Q: The target is a protein tyrosine phosphatase from Frankiaceae: MGLVTDRWIQLDGCVNARDLGGLPLTGGGRTARGVLFRTDTVQLLSLDDIRRLVDGIGLRAVLDLRTPREAAAEGRGLLAETDVRYHNLAFVPDSYLVPGDPEHKVIVERRSKQEVADHYLDYLLRTGSEAPDAVRLLTRPVELPALFHCAAGKDRTGVLAALVLDIAGVERSAIVDDYVLTNERLPLIAERLASLPTYGSRPARRDISCRPETMWTFFERLDDKWGGATGWAAAHGITDPELDVLRTRLRS

The starting design is a 64-residue minibinder: MKIYERIIDYLAEELAKVYPPEEFLDKGLYIEFAKRMGMNEEEIKLLKKLFKKKYKEFKKKEKQ

Here is the predicted structure of the unmutated complex.
């Protein structure tokens, strides 16, 4: 029974938005609220949503994990007209989304937890991965509070959340529970994406649920290769003082 | 220009490309749009004012 279910952020233009605060730390205490947020795609935010994000929480930065093609086609909505900083840090290449490309990822079959976890690891292993840059940006106080998102706020967003929360020392069971929390919004996510230009033309997906076993398998692979998210960050040149800045902000 | 005035200016411009004044203003479409966006009375007044301005500019550009 997780106490994280009250972290939802009510936005008119997002259906999968939540605060990453209030999660239990292994050393005691909880992550700070109002520092990091995860959402689904943001181009439909209302003016009320902008007030909540800008005036309410003081949002400083958006990390857009969508591909350049997704970002160009769907846009940034009203956030583009604000002073909030924007960073497009694609977790997968455009080729994954181009019909006919050998790397095109048309997922019409249920994938095993191992296959999905391997796909998540690919976000970190592929040539030109921007995942290290995403984490490094979040070590900079001027970028916080920050929001990060992809299309659904499920997979690419879930991996970044897992990395940052693991670095912060959040109990891994709570990280897995946060990943699974997206399941409460899957019908709304599917309906929203079906109405958008980029995603409404894609084949129907059989099963997009977030399984706890997928995230546990991802952590096993992360541990095996780097000794966890901290080791992964170090392997990519993010220094311990930089990680300590992020930890301090998330534990404050 | 303040951030919310900049946003409303942007919205007015985009709406003027899609709707004529007969539909957006006279038939009251702006009311439903403003409610969905969460605009207050002053923001609604600004939206209507800027819509008229943007529509005139849009139609002038179309004739060129």
């Amino acid at each position: 029974m997780g106490l994280v279910t009250d972290r939802w952020i009510q936005l008119d233009g997002c259906v999968n938005a939540r605060d990453l605060g209030g999660l239990p730390l292994t050393g005691g205490g909880r992550t700070a609220r109002g520092v990091l947020f995860r959402t689904d795609t943001v181009q439909l935010l209302s003016l009320d949503d902008i007030r909540r994000l800008v005036d309410g929480i003081g949002l400083r930065a958006v990390l857009d994990l969508r591909t350049p093609r997704e970002a160009a086609a769907e846009g940034r909505g009203l956030l583009a007209e604000t002073d909030v900083r924007y960073h497009n840090l694609a977790f997968v290449p455009d080729s994954y989304l181009v019909p006919g490309d050998p790397e095109h990822k048309v997922i019409v079959e249920r994938r095993s937890k191992q296959e999905v976890a391997d796909h998540y690891l690919d976000y970190l292993l592929r040539t030109g991965s921007e995942a290290p840059d995403a984490v490094r940006l979040l070590t900079r106080p001027v970028e916080l509070p920050a929001l990060f998102h992809c299309a659904a706020g499920k997979d690419r967003t879930g991996v970044l959340a897992a990395l940052v929360l693991d670095i912060a020392g959040v109990e891994r069971s709570a990280i897995v529970d946060d990943y699974v929390l997206t399941n409460e919004r899957l019908p709304l996510i599917a309906e929203r994406l079906a109405s958008l230009p980029t995603y409404g033309s894609r084949p129907a997906r059989r099963d997009i649920s977030c399984r706890p076993e997928t995230m546990w398998t991802f952590f096993e692979r992360l541990d095996d290769k780097w000794g966890g998210a901290t080791g992964w960050a170090a392997a990519h040149g993010i220094t311990d003082p930089e990680l300590d800045v992020l930890r301090t902000r998330l534990r404050s | 220009m303040k951030i919310y005035e900049r946003i409303i200016d942007y919205l007015a411009e985009e709406l003027a490309k899609v709707y004529p004044p007969e539909e957006f203003l006279d038939k009251g479409l702006y009311i439903e749009f403003a409610k969905r966006m969460g605009m207050n009375e002053e923001e609604i007044k600004l939206l209507k004012k800027l819509f008229k301005k943007k529509y005139k500019e849009f139609k002038k550009k179309e004739k060129q």

Where do they meet?

A: On the target, L47, I50 and L78 form a hydrophobic patch, bordered by S46, D48, R51, D55, E81, T82 and D83. The binder's first helix lies across it, presenting I3, Y4, R6, I7, Y10 and L11, while its M37, G38 and E43 meet the stretch from target S46 to R51. All structures and outcomes here are computed, not measured, and real binding may differ.

Q: What do the binder edits R6Y and N40Q do?

A: Predicted affinity falls sharply. R6 forms a salt bridge with target D83 and a hydrogen bond to the backbone of E81, whereas tyrosine finds no lasting contact. Binder loop residue 40 only grazes target R51 either way, so losing the arginine is the likelier cause. The start remains the working design.

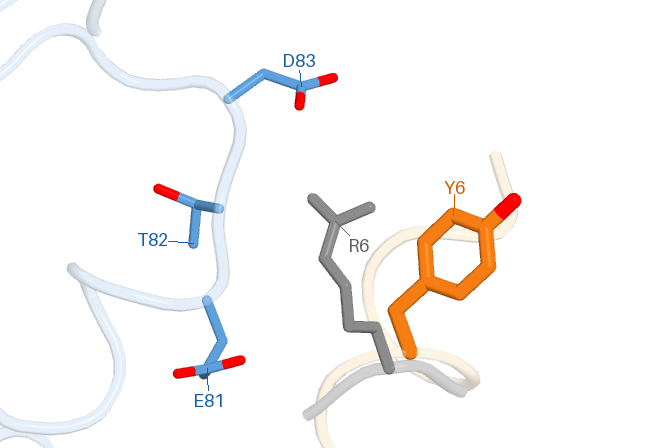
R6Y beside target E81, T82 and D83, with the old side chain gray, the new one orange and target residues blue. Dashes in these pictures mark polar contacts in a single prediction; a bond that most other predictions lack is treated as absent in the text.

Q: What about Y4W with G38H?

A: This mutant is far less likely to bind, by the model. Y4 rests against target L47, R51 and D55 and hydrogen-bonds to D55, while the loop backbone at G38 bonds to target R51. The mutant cannot be placed reliably, so its contacts are unknown, but either larger side chain could crowd this edge.

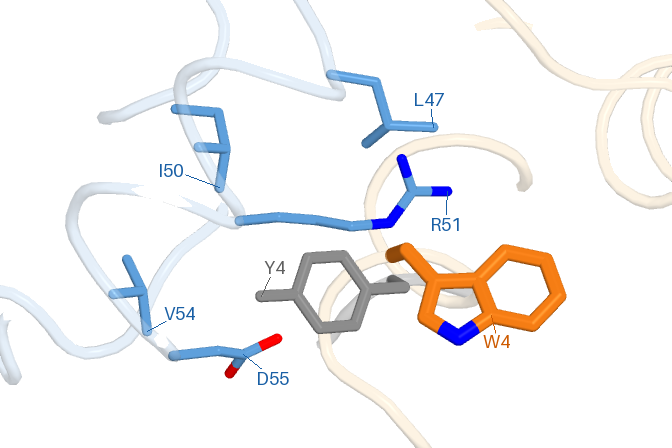
Y4W beside target L47, I50, R51, V54 and D55.

Q: And L11N with E43R?

A: Predicted affinity is much lower, with no dependable bound structure. In the working design, L11 contacts target L78, and E43, in the fourth helix, forms a salt bridge with target R51. A polar amide against leucine and a positive charge facing arginine are both plausible liabilities.

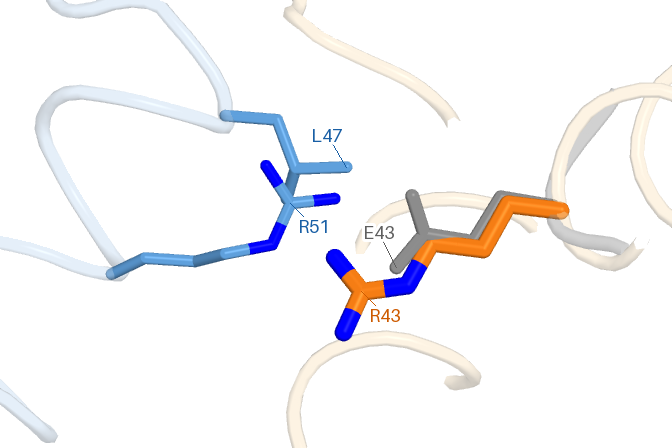
E43R near target L47 and R51, with the mutant laid onto the earlier design's pose.

Q: How do L11M and M39E fare?

A: They are expected to hurt badly, and the binder's placement becomes uncertain. Methionine keeps position 11 hydrophobic but changes the shape offered to target L78. Binder M39, a loop residue that only brushes target L47 and R51, becomes charged. Either edit could be responsible.

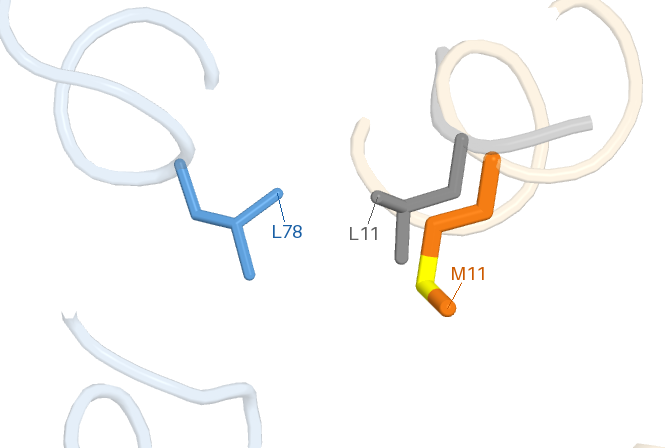
L11M beside target L78.

Q: What happens with L11Y and N40Q?

A: Predicted affinity falls steeply, and no trustworthy pose emerges. Binder N40 is peripheral, which suggests that tyrosine is too bulky where leucine meets target L78, though N40Q cannot be cleared.

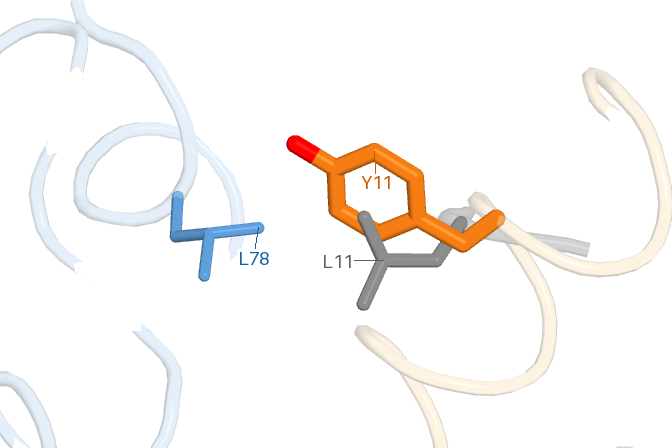
L11Y beside target L78.

Q: What about K2S with M37Q?

A: Predicted affinity rises, and this mutant becomes the working design. M37, in the third helix, lies against target S46 and L78, with backbone hydrogen bonds to the backbones of L47 and D48. Glutamine gives up L78, keeps the S46 and D48 contacts, and bonds to the L47 backbone through its side chain. An amide may suit this start of a target helix, where backbone groups need partners. Binder residue 2 has no stable target contact before or after, but could still contribute.

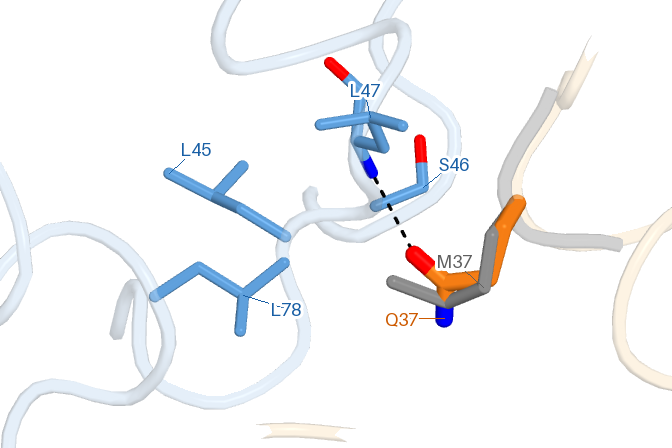
M37Q beside target L45, S46, L47 and L78.

Q: And Y4F with E43Y?

A: By the model, binding is much less likely. Phenylalanine keeps the packing against target L47, I50, R51 and D55 but lacks the hydroxyl that bonds to D55. Y43 trades the salt bridge with target R51 for contact with L47, and binder G38 also loses its bond to R51. Packing alone apparently cannot replace these polar links.

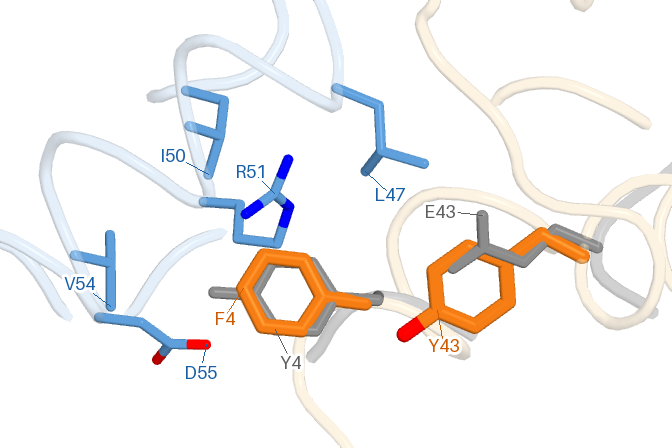
Y4F and E43Y beside target L47, I50, R51, V54 and D55.

Q: What do L15N and F33V do?

A: They are expected to help, and both join the working design. Neither position, in the binder's first and third helices respectively, holds a contact with the target before or after, so the contacts do not explain the gain.

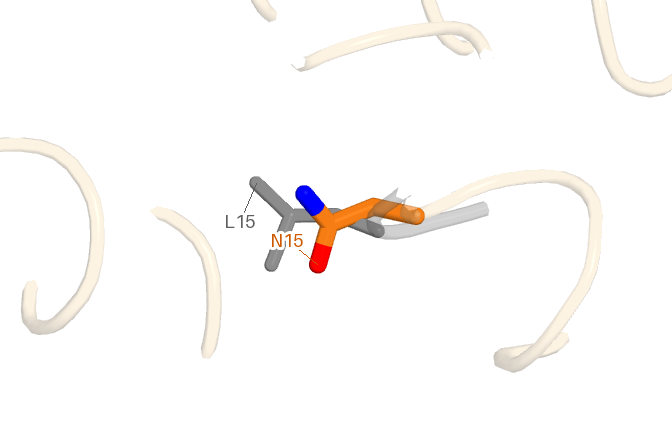
L15N, with no target residue close enough to be drawn.

Q: How about I8V with L11I?

A: Predicted affinity is far lower, although both edits are conservative. I11 still meets target L78, and V8 gains a faint contact with target L47, but binder I3 loses its hold on target V54. Altered side-chain shapes may shift how the first helix sits.

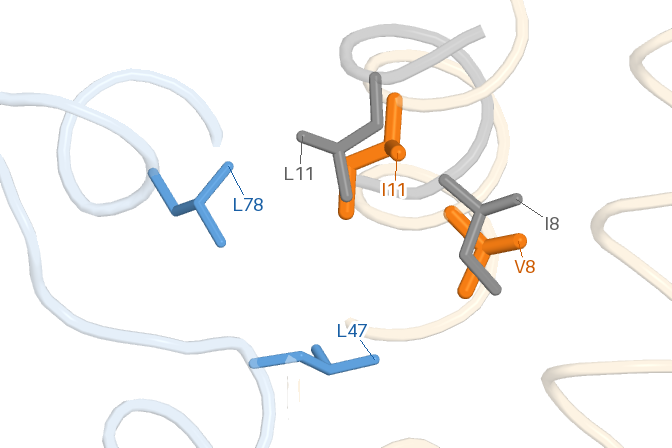
L11I and I8V beside target L47 and L78.

Q: And Y10A with V18K?

A: Predicted affinity is about the same, so the working design stays. Alanine keeps the contact with target E81 but loses L78, while residue 18, further along the first helix, stays off the interface. The Y10 ring seems dispensable, unless V18K masks a cost.

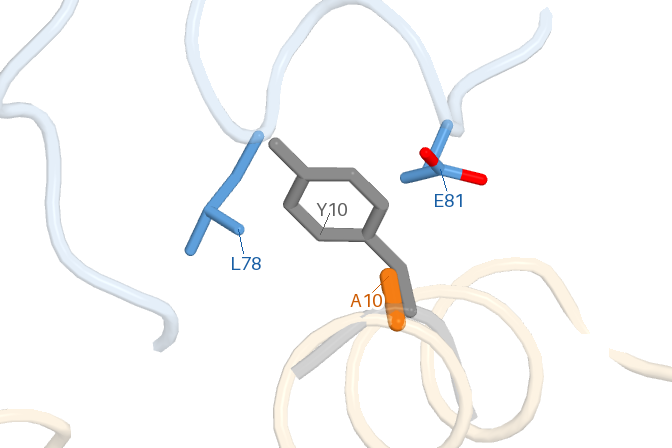
Y10A beside target L78 and E81.

Q: What comes of D9E and N40T?

A: They leave predicted affinity essentially unchanged, and neither is kept. Position 9, in the first helix, has no persistent target partner with either acid. T40 gains only a glancing contact with target R51, apparently too little to matter.

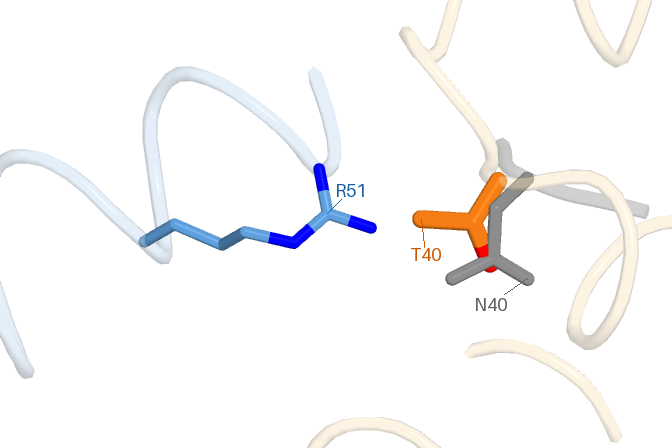
N40T beside target R51.

Q: What about L11D with E43A?

A: The pair is expected to hurt greatly, and the model settles on no reliable complex. Aspartate would put a charge against hydrophobic target L78, and alanine cannot form the salt bridge to target R51. Both may contribute.

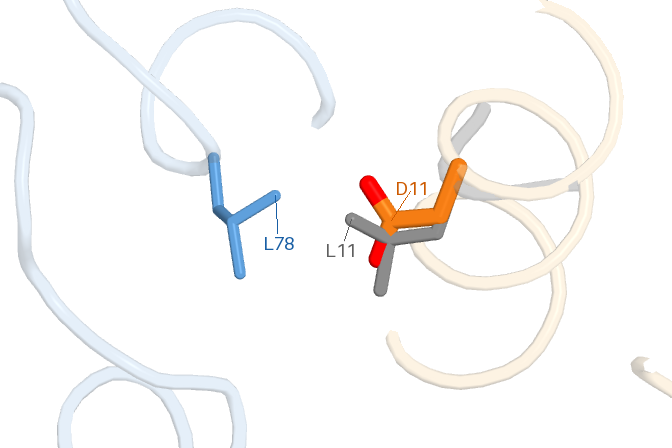
L11D near target L78, with the mutant overlaid on the earlier design's pose.

Q: And Y4F with Q37M?

A: Predicted affinity falls a long way, leaving the pose uncertain. The edits remove the hydroxyl that bonds to target D55 and the amide that bonds to the backbone of target L47. The starting design forms an interface with M37, so suspicion leans toward Y4F, though the reversion may also cost something.

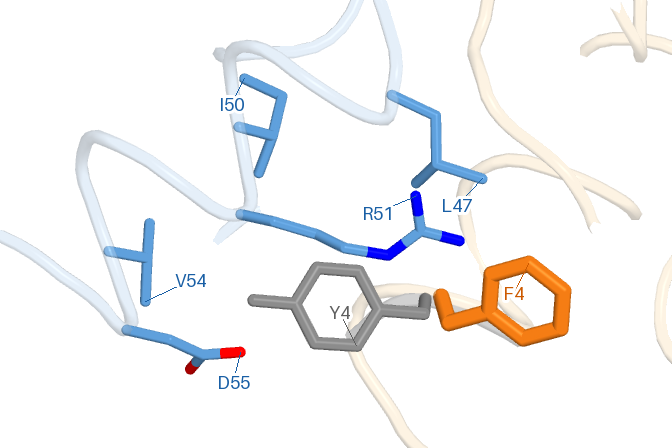
Y4F near target L47, I50, R51, V54 and D55, overlaid on the earlier design's pose.

Q: How do Y4K and Y10E fare?

A: The model makes this mutant much less likely to bind and cannot position it confidently. Both aromatic rings become charged side chains near the hydrophobic patch. Lysine could in principle pair with target D55, but would hardly reproduce the ring's packing. Since position 10 seems to tolerate alanine, Y4K is the stronger suspect, although glutamate could also repel target E81.

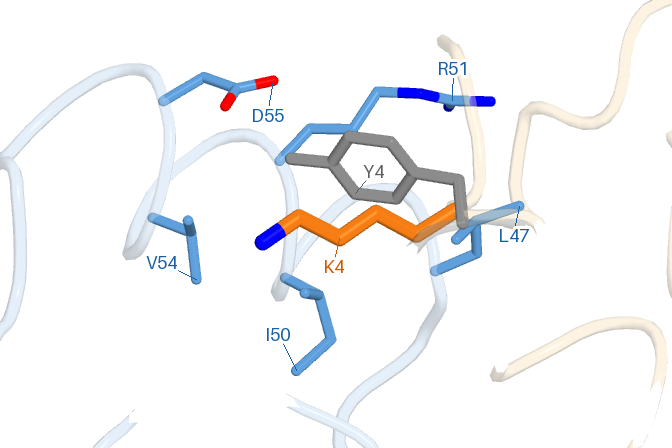
Y4K near target L47, I50, R51, V54 and D55, laid onto the earlier design's pose.

Q: What about Y4H with Q37T?

A: Predicted affinity is much lower, and the new contacts cannot be read reliably. Histidine may be too short to span the target's patch and reach D55 as tyrosine does. Threonine likewise may not reach the backbone of target L47.

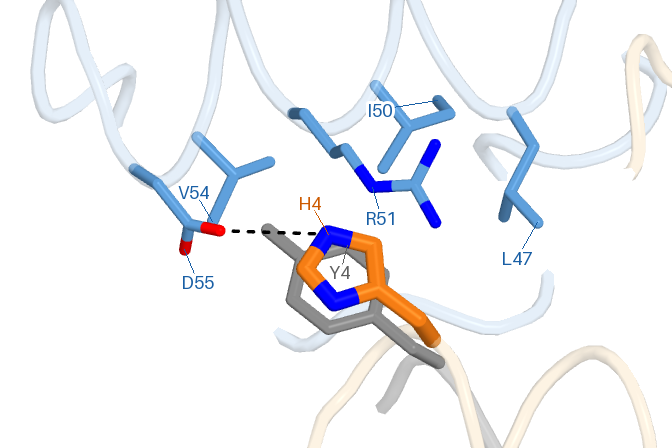
Y4H beside target L47, I50, R51, V54 and D55.

Q: Which design is best overall?

A: The working design carrying K2S, L15N, F33V and M37Q. Its predicted affinity is far higher than the start's, and its interface is modelled with confidence. Its sequence is: MSIYERIIDYLAEENAKVYPPEEFLDKGLYIEVAKRQGMNEEEIKLLKKLFKKKYKEFKKKEKQ

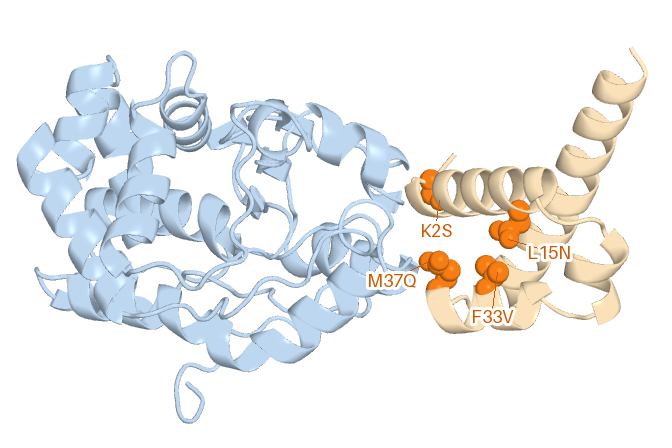
The whole final complex, with the target pale blue, the binder pale orange and side chains that differ from the start as orange spheres.

Q: What does this target want from a binder?

A: The predictions favor a closely fitted hydrophobic center with polar links around it. Binder I3, I7 and L11 together cover target L47, I50, V54, L78 and T82. Tyrosine at position 4 supplies both a ring for the patch and a hydroxyl for target D55. Binder R6 and E43 offer opposite charges to target D83 and R51, respectively. Glutamine at 37 bonds to the backbone of target L47, and glycine at 38 to target R51.

Binder positions 9, 10 and 18 look more forgiving. The predictions argue against replacing Y4 or L11, even with close relatives, and against giving up either salt bridge. Because every mutant carries two edits, these preferences for individual positions remain inferences.